Mutating a minibinder against a Rhodobacterales methyltransferase

The target is a class I SAM-dependent methyltransferase from Rhodobacterales, or possibly one domain of it.

Target sequence: MREPQKFWNRLAPRYARMPVRDQDAYREKLRRTRMHLGPQASVLEAGCGTGSTALALADAAGHVLATDFSGKMIAIAEKKRREAGAANVEFRTAWWDELSGSYDAVLAMNVFHVLPHAEPAVGHLASLVKPGGVLVSSTTCVADNSVFARRLAPVFAAVGVFPQISIFSRAQYEAMLARAGLEIIDSWHPRRLAAWFDVARKPLPPGQPADQPAPDQPA

Starting minibinder: PSEEEIERYLKQLAEKLRQLKKILEKGEISEEDDKEIDKLIKEIIELMEKVLGEPLSEQMFYQIKVGMP

In silico complex, binder last:
Amino acid sequence: MREPQKFWNRLAPRYARMPVRDQDAYREKLRRTRMHLGPQASVLEAGCGTGSTALALADAAGHVLATDFSGKMIAIAEKKRREAGAANVEFRTAWWDELSGSYDAVLAMNVFHVLPHAEPAVGHLASLVKPGGVLVSSTTCVADNSVFARRLAPVFAAVGVFPQISIFSRAQYEAMLARAGLEIIDSWHPRRLAAWFDVARKPLPPGQPADQPAPDQPA
Amino acid sequence: PSEEEIERYLKQLAEKLRQLKKILEKGEISEEDDKEIDKLIKEIIELMEKVLGEPLSEQMFYQIKVGMP
Repeated sequence: MREPQKFWNRLAPRYARMPVRDQDAYREKLRRTRMHLGPQASVLEAGCGTGSTALALADAAGHVLATDFSGKMIAIAEKKRREAGAANVEFRTAWWDELSGSYDAVLAMNVFHVLPHAEPAVGHLASLVKPGGVLVSSTTCVADNSVFARRLAPVFAAVGVFPQISIFSRAQYEAMLARAGLEIIDSWHPRRLAAWFDVARKPLPPGQPADQPAPDQPA
Repeated sequence: PSEEEIERYLKQLAEKLRQLKKILEKGEISEEDDKEIDKLIKEIIELMEKVLGEPLSEQMFYQIKVGMP
């Protein structure tokens, strides 16, 4: 087991017991995500944790594959799946760079800011989005908080108890999405220290317009 | 908070993080260790909030995931 997995496996039961502190924000993120799903949608969630999001979206999708690198997180998620009877949800232990396939929606909720190198992960997950599909993310851009970046982050680095947190600004994250070929079509940021919720679309291929209105249709 | 207060909070934070690291590196976690982990995490979050001057959820702390290769 890689040292990072060993660390998080010890914390997984605590994480699983922890209530979502901002239920209104979580419900709003789910609502905005559902707008891009449908009964035939294939969904991949990277970094699913204990699986709450995947299970909450099961009735809005055709199939959900939800992954986390922590086997203990997946064990908790699988128990919840069985109890809910969610036949269209699959949980799997996997690292983000092991993910493959092509999906209508790829979800990365609270993933990129906890990686040592966010941009390779953004690029890889974007490559799994079908043309016309979306990458949905919830991302904390800590570089915009100068106290966190200047005062807190150095203490964590010096002690070495946690892995590196990726420090990037909102502008840097937007640039990562753009370099990955994605366009932000919805964005929501409920308060200054909260994560940014983004829906980023992969364009349709040339020669297939996204919208071709019929005659006499309103604008 | 003042610079002097922030320096005190950062020193306390470093100490709590070192204590947490020591427990998490043990081969076996006792029931007493388990309680101490819970206590340390709560104290770490409180110190971070004092430095930031704003509330920080426990879920935010646990969402720090270890990097992949």

Every structure and binding outcome here is a prediction from a modeled interface, not a measurement.

The first variant puts Leu24Phe/Tyr62Phe/Met68His into the starting design, and versus that design it is predicted to bind tighter. In the binder's first helix, Phe24 keeps leucine's contact with target Phe7 and its backbone hydrogen bond to target Arg10, while adding packing against that arginine and neighboring Leu11. Binder Phe62, in the third helix, stays on target Arg14, Tyr15 and Met18 but leaves Leu11. In the binder's tail, Met68 has no stable partner, whereas His68 rests on target Tyr15 and hydrogen-bonds to the backbone of target Gly47.

Anchoring a loose tail plausibly helps, but the binder also shifts, and no single mutation can take the credit. All three carry forward into the template, the best design so far, on which each new variant is built.

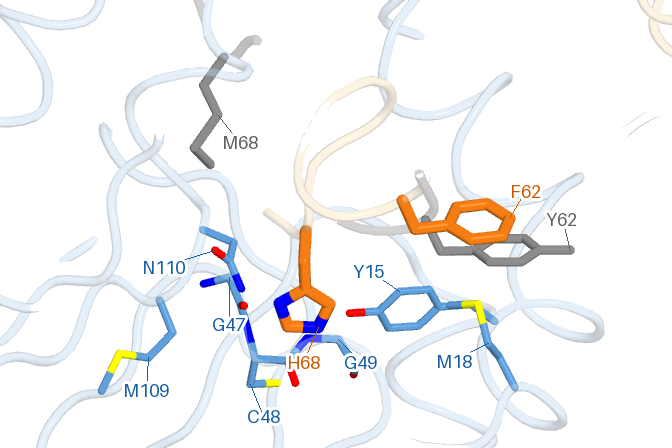
Met68His and Tyr62Phe near target Tyr15, Met18 and Gly47, with the old binder laid onto the new pose; old side chains are gray, new ones orange and target residues blue. The close-ups each come from a single predicted structure, whose polar contacts are dashed; the text counts only contacts that most of the models share.

The Leu17Val/Met60Lys variant is predicted to bind the target far less strongly than the template. Binder Leu17, in the first helix, normally sits against a hydrophobic patch of target Phe156, Val159, Val161 and Phe162, while binder Met60, in the third, touches target Leu193. The variant cannot be placed reliably, so its contacts are unknown. Valine may be too short for the patch, and lysine may be unwelcome near target Arg191 and Arg192.

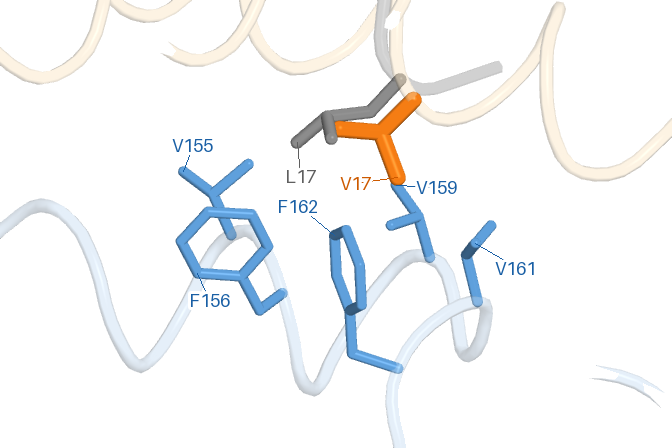
Leu17Val with target Val155, Phe156, Val159, Val161 and Phe162.

The Leu13Ser/Gly67Ser mutant is classed by the prediction as strongly affinity-reducing. In the template, Leu13 of the first helix lies on target Val155, and Gly67 of the tail grazes target Trp8, Asn110, His113 and Val114. No dependable arrangement emerges for the variant. Serine removes hydrophobic surface at 13 and might crowd or stiffen the tail at 67.

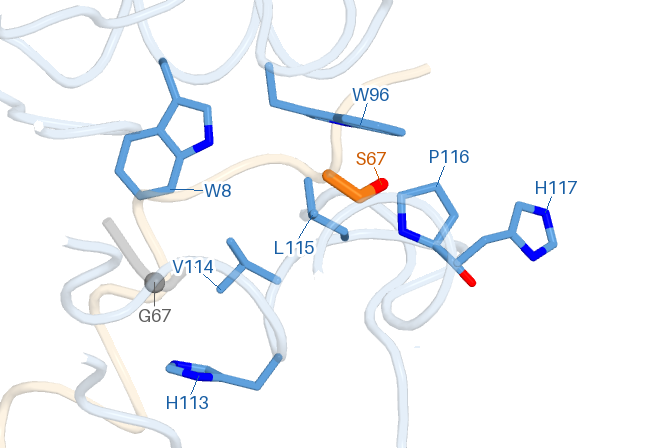
Gly67Ser near target Trp8, His113 and Val114, with the variant laid onto the template's pose.

Leu17Arg/Glu58Arg is a large predicted loss for binding. It replaces the binder's leucine on the hydrophobic patch and a third-helix glutamate that leans on target Met18. Again the modeled complex is too uncertain to read, but burying a charge among valines and phenylalanines is usually costly, because they cannot replace the water it gives up.

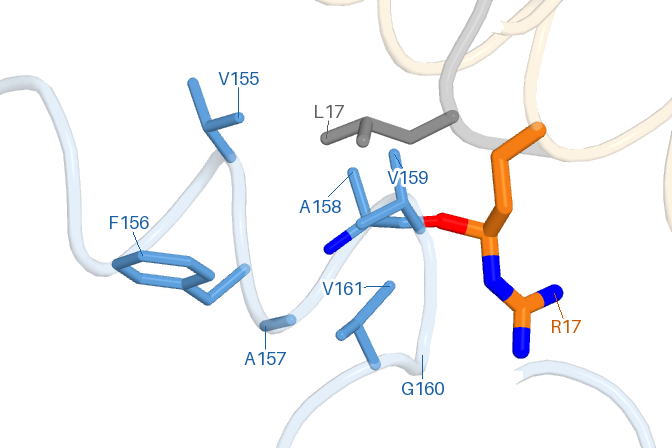
Leu17Arg beside the target stretch from Val155 to Val161.

It seems that Met60Glu/Gln63Asn, placed in the template, is highly favorable to predicted binding. Binder Glu60 trades methionine's contact with target Leu193 for a salt bridge to target Arg191. Further along the third helix, Asn63 keeps the backbone hydrogen bond to target His113 and now fits against target Asn110. Elsewhere, binder Leu17, Phe24 and Phe61 gain contacts with target Val155, Val161 and Phe156, respectively.

A preference for negative charge at 60 would agree with the earlier lysine result, although the shorter amide at 63 may matter as much. Both mutations join the template.

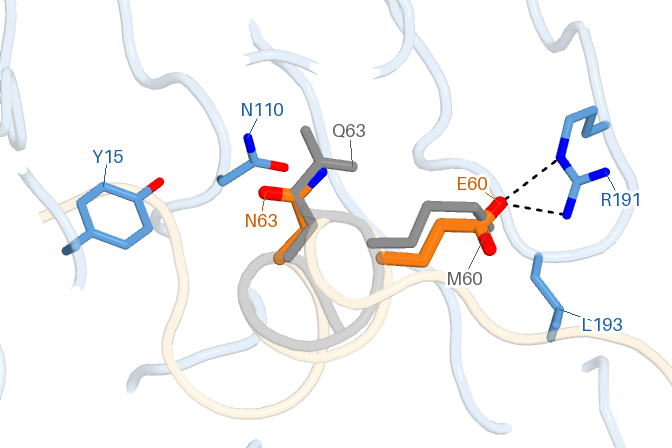
Gln63Asn and Met60Glu with target Tyr15, Asn110, Arg191 and Leu193.

Set the Lys26Tyr/Phe61Trp variant against this template, and it is predicted to bind more weakly. Binder loop position 26 hydrogen-bonds to target Arg10 through its backbone with either side chain. In the third helix, Phe61 touches both target Phe156 and Phe162, but Trp61 keeps only the latter, and binder His68 loses a backbone hydrogen bond with target Asn110. The larger ring may fit poorly and disturb the tail.

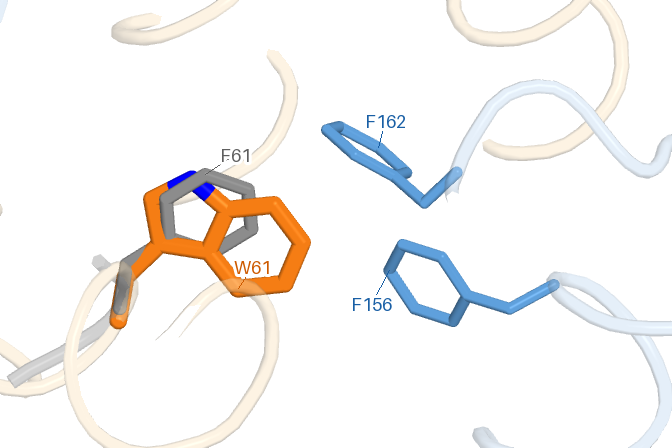
Phe61Trp with target Phe156 and Phe162.

For Leu52Lys/Glu54Gln, binding to the target is computed to be far weaker than the template's. Binder Leu52, in the second helix, nestles against target Val147, Phe148 and Leu152, and Glu54 in the following loop forms a salt bridge with target Arg192. The variant yields no trustworthy complex. Putting a charge on a greasy surface and removing one from an ion pair could each be responsible.

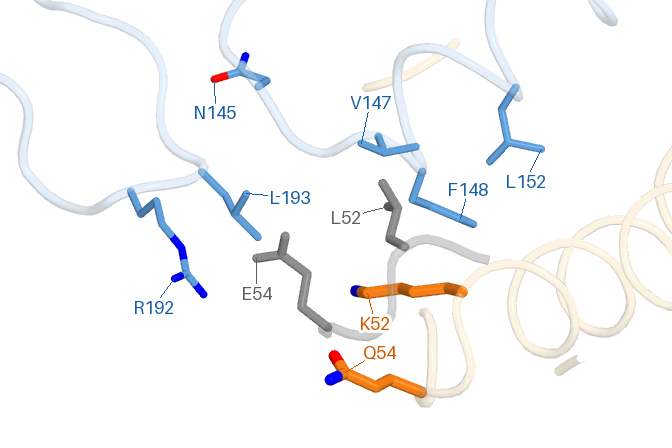
Leu52Lys and Glu54Gln near target Val147, Phe148, Leu152 and Arg192.

Ile44Lys/Phe61Met falls in the predicted affinity-reducing class. In the binder's second helix, Ile44 only brushes target Phe156, whereas Lys44 lies against both Phe156 and Phe162. Binder position 61 leaves those same rings for target Thr140, and binder Glu58 loses its salt bridge to target Arg14. In effect a lysine replaces a phenylalanine beside two aromatic rings, probably a poor exchange.

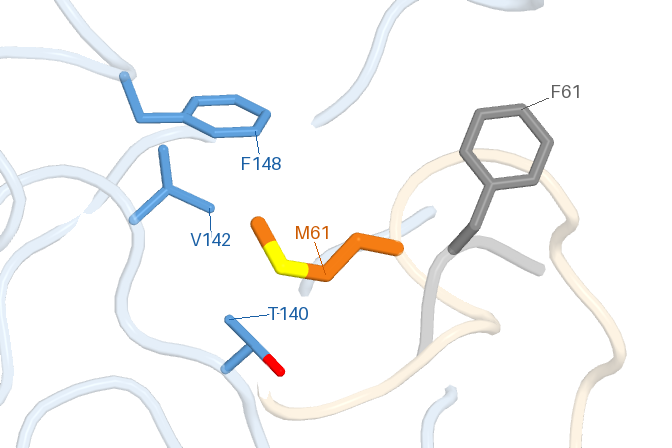
Phe61Met near target Thr140, Val142 and Phe148, with the old binder laid onto the new pose.

Ile64Leu/Lys65Pro is a loss for modeled binding. At the end of the binder's third helix, Leu64 keeps isoleucine's contact with target Phe148 but not Thr140. Binder Lys65 lies along target Phe156 and Phe162, while Pro65 instead meets target His113, Val142, Ile165 and Ile167. Proline restricts the backbone and lacks an amide hydrogen, so it may redirect this segment away from the two rings.

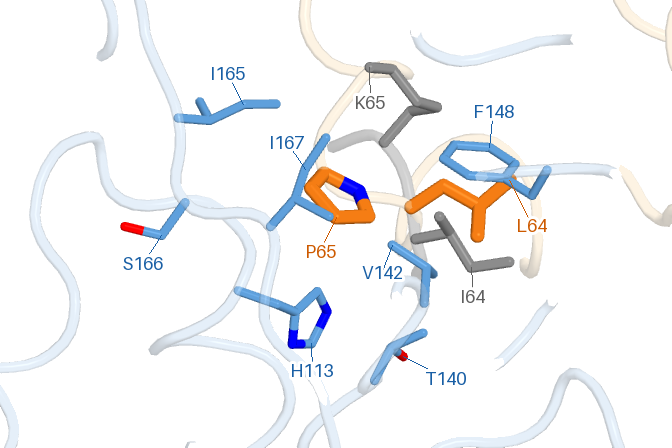
Lys65Pro and Ile64Leu near target His113, Val142, Phe148, Ile165 and Ile167.

Placed in the template, Lys65Phe/Val66Gly appears favorable to predicted binding. Binder Phe65 retains lysine's partners, target Phe156 and Phe162, reaches target Pro163 and Ile165 as well, and makes a backbone hydrogen bond to target Trp8. Binder Gly66 gives up valine's packing on target Phe7, Trp8 and Phe162 and only skims the surface, while binder Phe62 gains target Trp8 and Leu11.

An aromatic ring likely suits this nonpolar site better than lysine does, and glycine may give it room to settle, though their effects cannot be separated. Both carry forward.

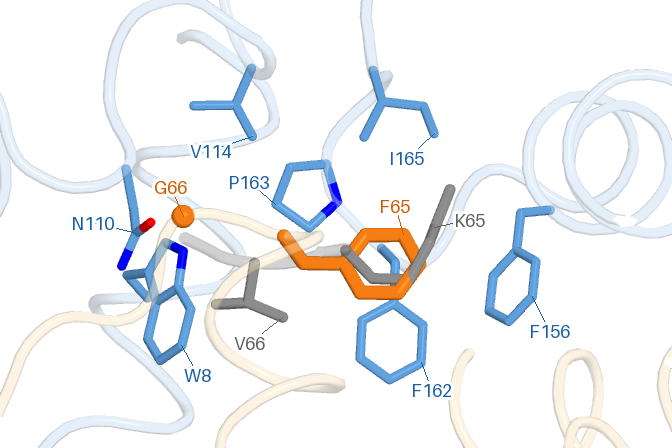
Lys65Phe and Val66Gly near target Trp8, Phe156, Phe162, Pro163 and Ile165.

Versus the updated template, the Leu13Val/Phe24Ile variant is expected to bind more weakly. Binder Val13 still touches target Val155 but no longer reaches Phe156. Binder Ile24 stays on target Phe7 and Arg10 and picks up Leu11, yet loses target Val161 and the backbone hydrogen bond to Arg10. Both replacements are hydrophobic, so their smaller, beta-branched shapes are the likelier problem.

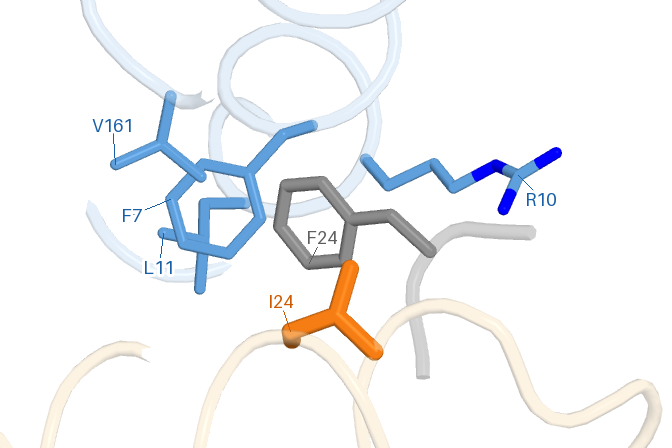
Phe24Ile with target Phe7, Arg10, Leu11 and Val161.

The Glu3Asp/Leu17Phe variant is modeled as binding the target far less strongly than the template. Near the start of the binder's first helix, Asp3 preserves the salt bridge to target Arg151. Binder Phe17 keeps target Phe156, Val159 and Val161 but loses Val155 and Phe162, and binder Leu13 and Leu20 also lose contacts on that patch. The ring may prop the helix out of place. Together with the valine and arginine variants, this suggests that position 17 needs leucine's shape as well as its hydrophobicity.

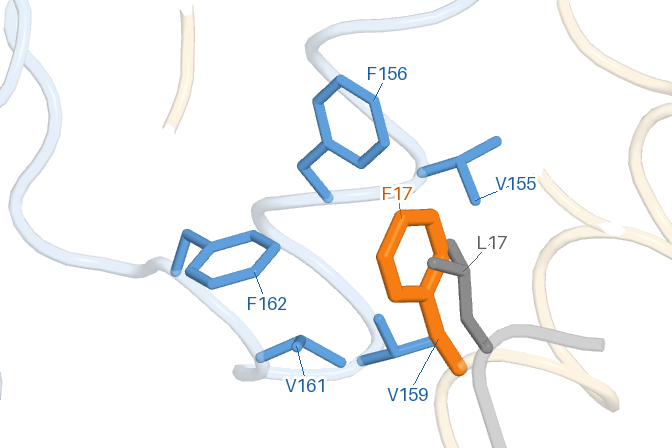
Leu17Phe with target Val155, Phe156, Val159, Val161 and Phe162.

For the Glu60Pro/Phe65Lys mutant, the predicted classification is affinity-reducing. Binder Pro60 forfeits the salt bridge to target Arg191 and makes only glancing contact with target His113 and Thr140. The binder shifts, and its position 65 moves from the site around target Phe156 and Phe162 to target Phe69 and Val114. This fits a role for both Glu60 and Phe65, although proline might also distort the third helix.

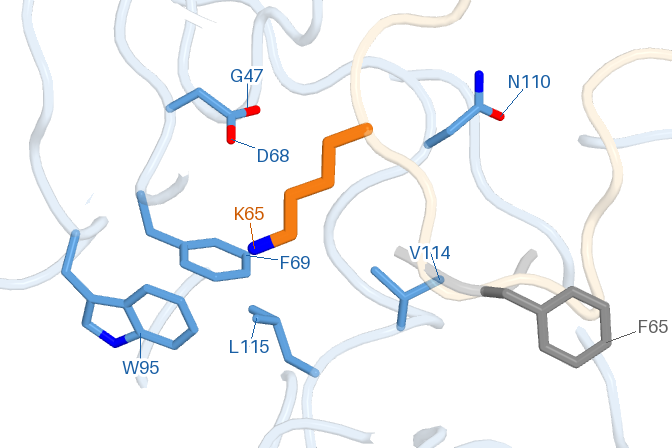
Phe65Lys near target Phe69, Asn110 and Val114, with the old binder laid onto the new pose.

Leu20Ala/Leu52Glu is a large computed loss for binding. In the binder's first helix, Leu20 covers target Val161 and Phe162, whereas Ala20 touches target Phe7 instead. Binder Glu52 gains a hydrogen bond to target Asn145 and a salt bridge to target Arg192, but drops leucine's contacts with target Phe148 and Leu193. The new polar bonds apparently do not repay the lost packing. Variants with either charge at 52 fare badly, each alongside another mutation.

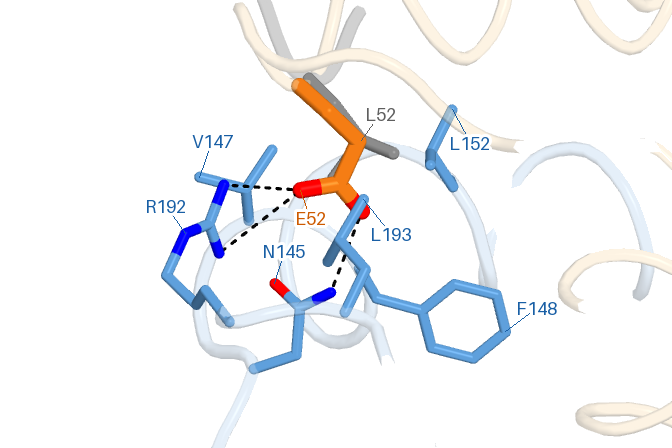
Leu52Glu with target Asn145, Val147, Phe148, Leu152, Arg192 and Leu193.

It seems that Glu7Arg/Pro69Ala is very unfavorable to predicted binding. In the binder's first helix, Glu7 pairs with target Arg151, while Arg7 finds no lasting partner and may be repelled. At the binder's tip, Pro69 rests on target Val20 and Tyr26 and shares a backbone hydrogen bond with target Ser52. Ala69 lies on target Val114 instead, so both ends of the binder lose their earlier attachments.

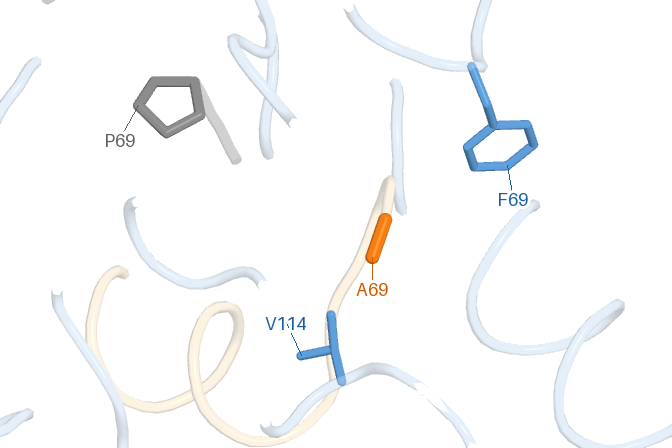
Pro69Ala near target Phe69 and Val114, with the old binder laid onto the new pose.

Compare Leu13Lys/Phe24His with the template, and the variant is predicted to bind far more weakly. Binder Lys13 keeps leucine's contacts with target Val155 and Phe156, adds Leu152 and hydrogen-bonds to that residue's backbone. Binder His24 retains all of phenylalanine's partners. Binder Glu58 and Phe62 lose target Met18 and Leu11, respectively, but the contacts hardly explain so large a drop. Burying polar groups against nonpolar surfaces may be the hidden cost.

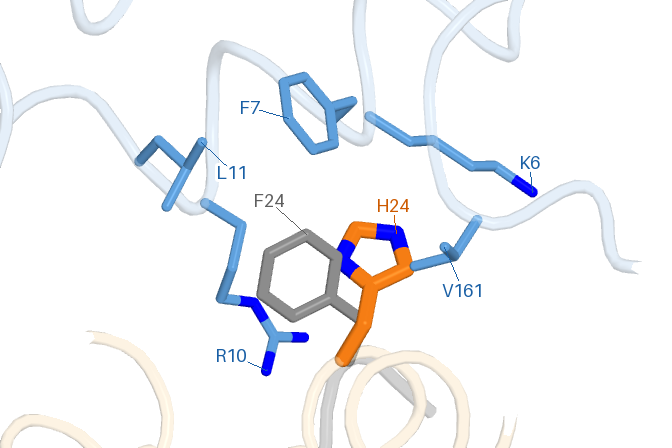
Phe24His with target Lys6, Phe7, Arg10, Leu11 and Val161.

The best design overall is therefore Leu24Phe/Met60Glu/Tyr62Phe/Gln63Asn/Lys65Phe/Val66Gly/Met68His. It is predicted to bind far better than the starting minibinder, and its interface is modeled with confidence.

Final sequence: PSEEEIERYLKQLAEKLRQLKKIFEKGEISEEDDKEIDKLIKEIIELMEKVLGEPLSEQEFFNIFGGHP

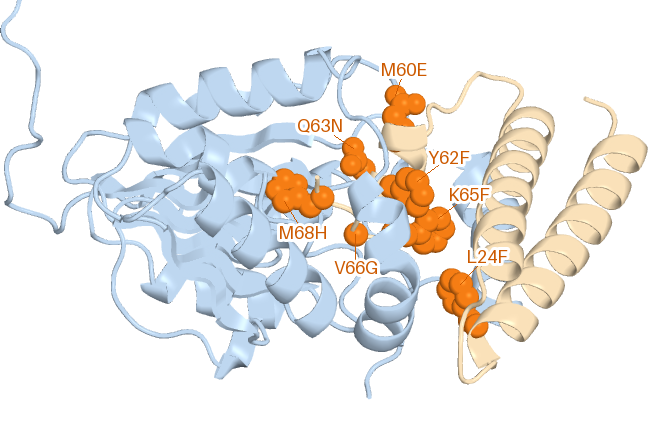
The whole final complex, with the target pale blue, the binder pale orange and side chains that differ from the start as orange spheres.

The predictions favor a binder that covers the target's hydrophobic surface from Val147 to Ile165 with closely fitting nonpolar side chains. On the binder, that means leucines at 13, 17, 20 and 52, supported by Met48, and phenylalanines at 61 and 65 against target Phe156 and Phe162. Binder Phe24 and Phe62 extend the aromatic packing to target Phe7, Trp8 and Tyr15. Since the mutations always come in groups, each individual preference remains an inference.

Around this core, the predictions favor acidic residues facing the target's arginines: binder Glu3 and Glu7 at Arg151, Asp38 at Arg14, Glu54 at Arg192 and Glu60 at Arg191. The favored end of the binder has a short amide, Asn63, bonded to target Asn110, glycines at 66 and 67, His68 now hydrogen-bonded to target Glu45 and Thr53, and Pro69 on target Val20 and Tyr26.

The predictions disfavor variants with polar or charged side chains at binder positions 13, 17, 24, 44 or 52, smaller ones at 13, 17, 20 or 24, or a bulkier one at 17. They also argue against replacing Phe61, putting proline in the third helix, and placing positive charge opposite the target's arginines.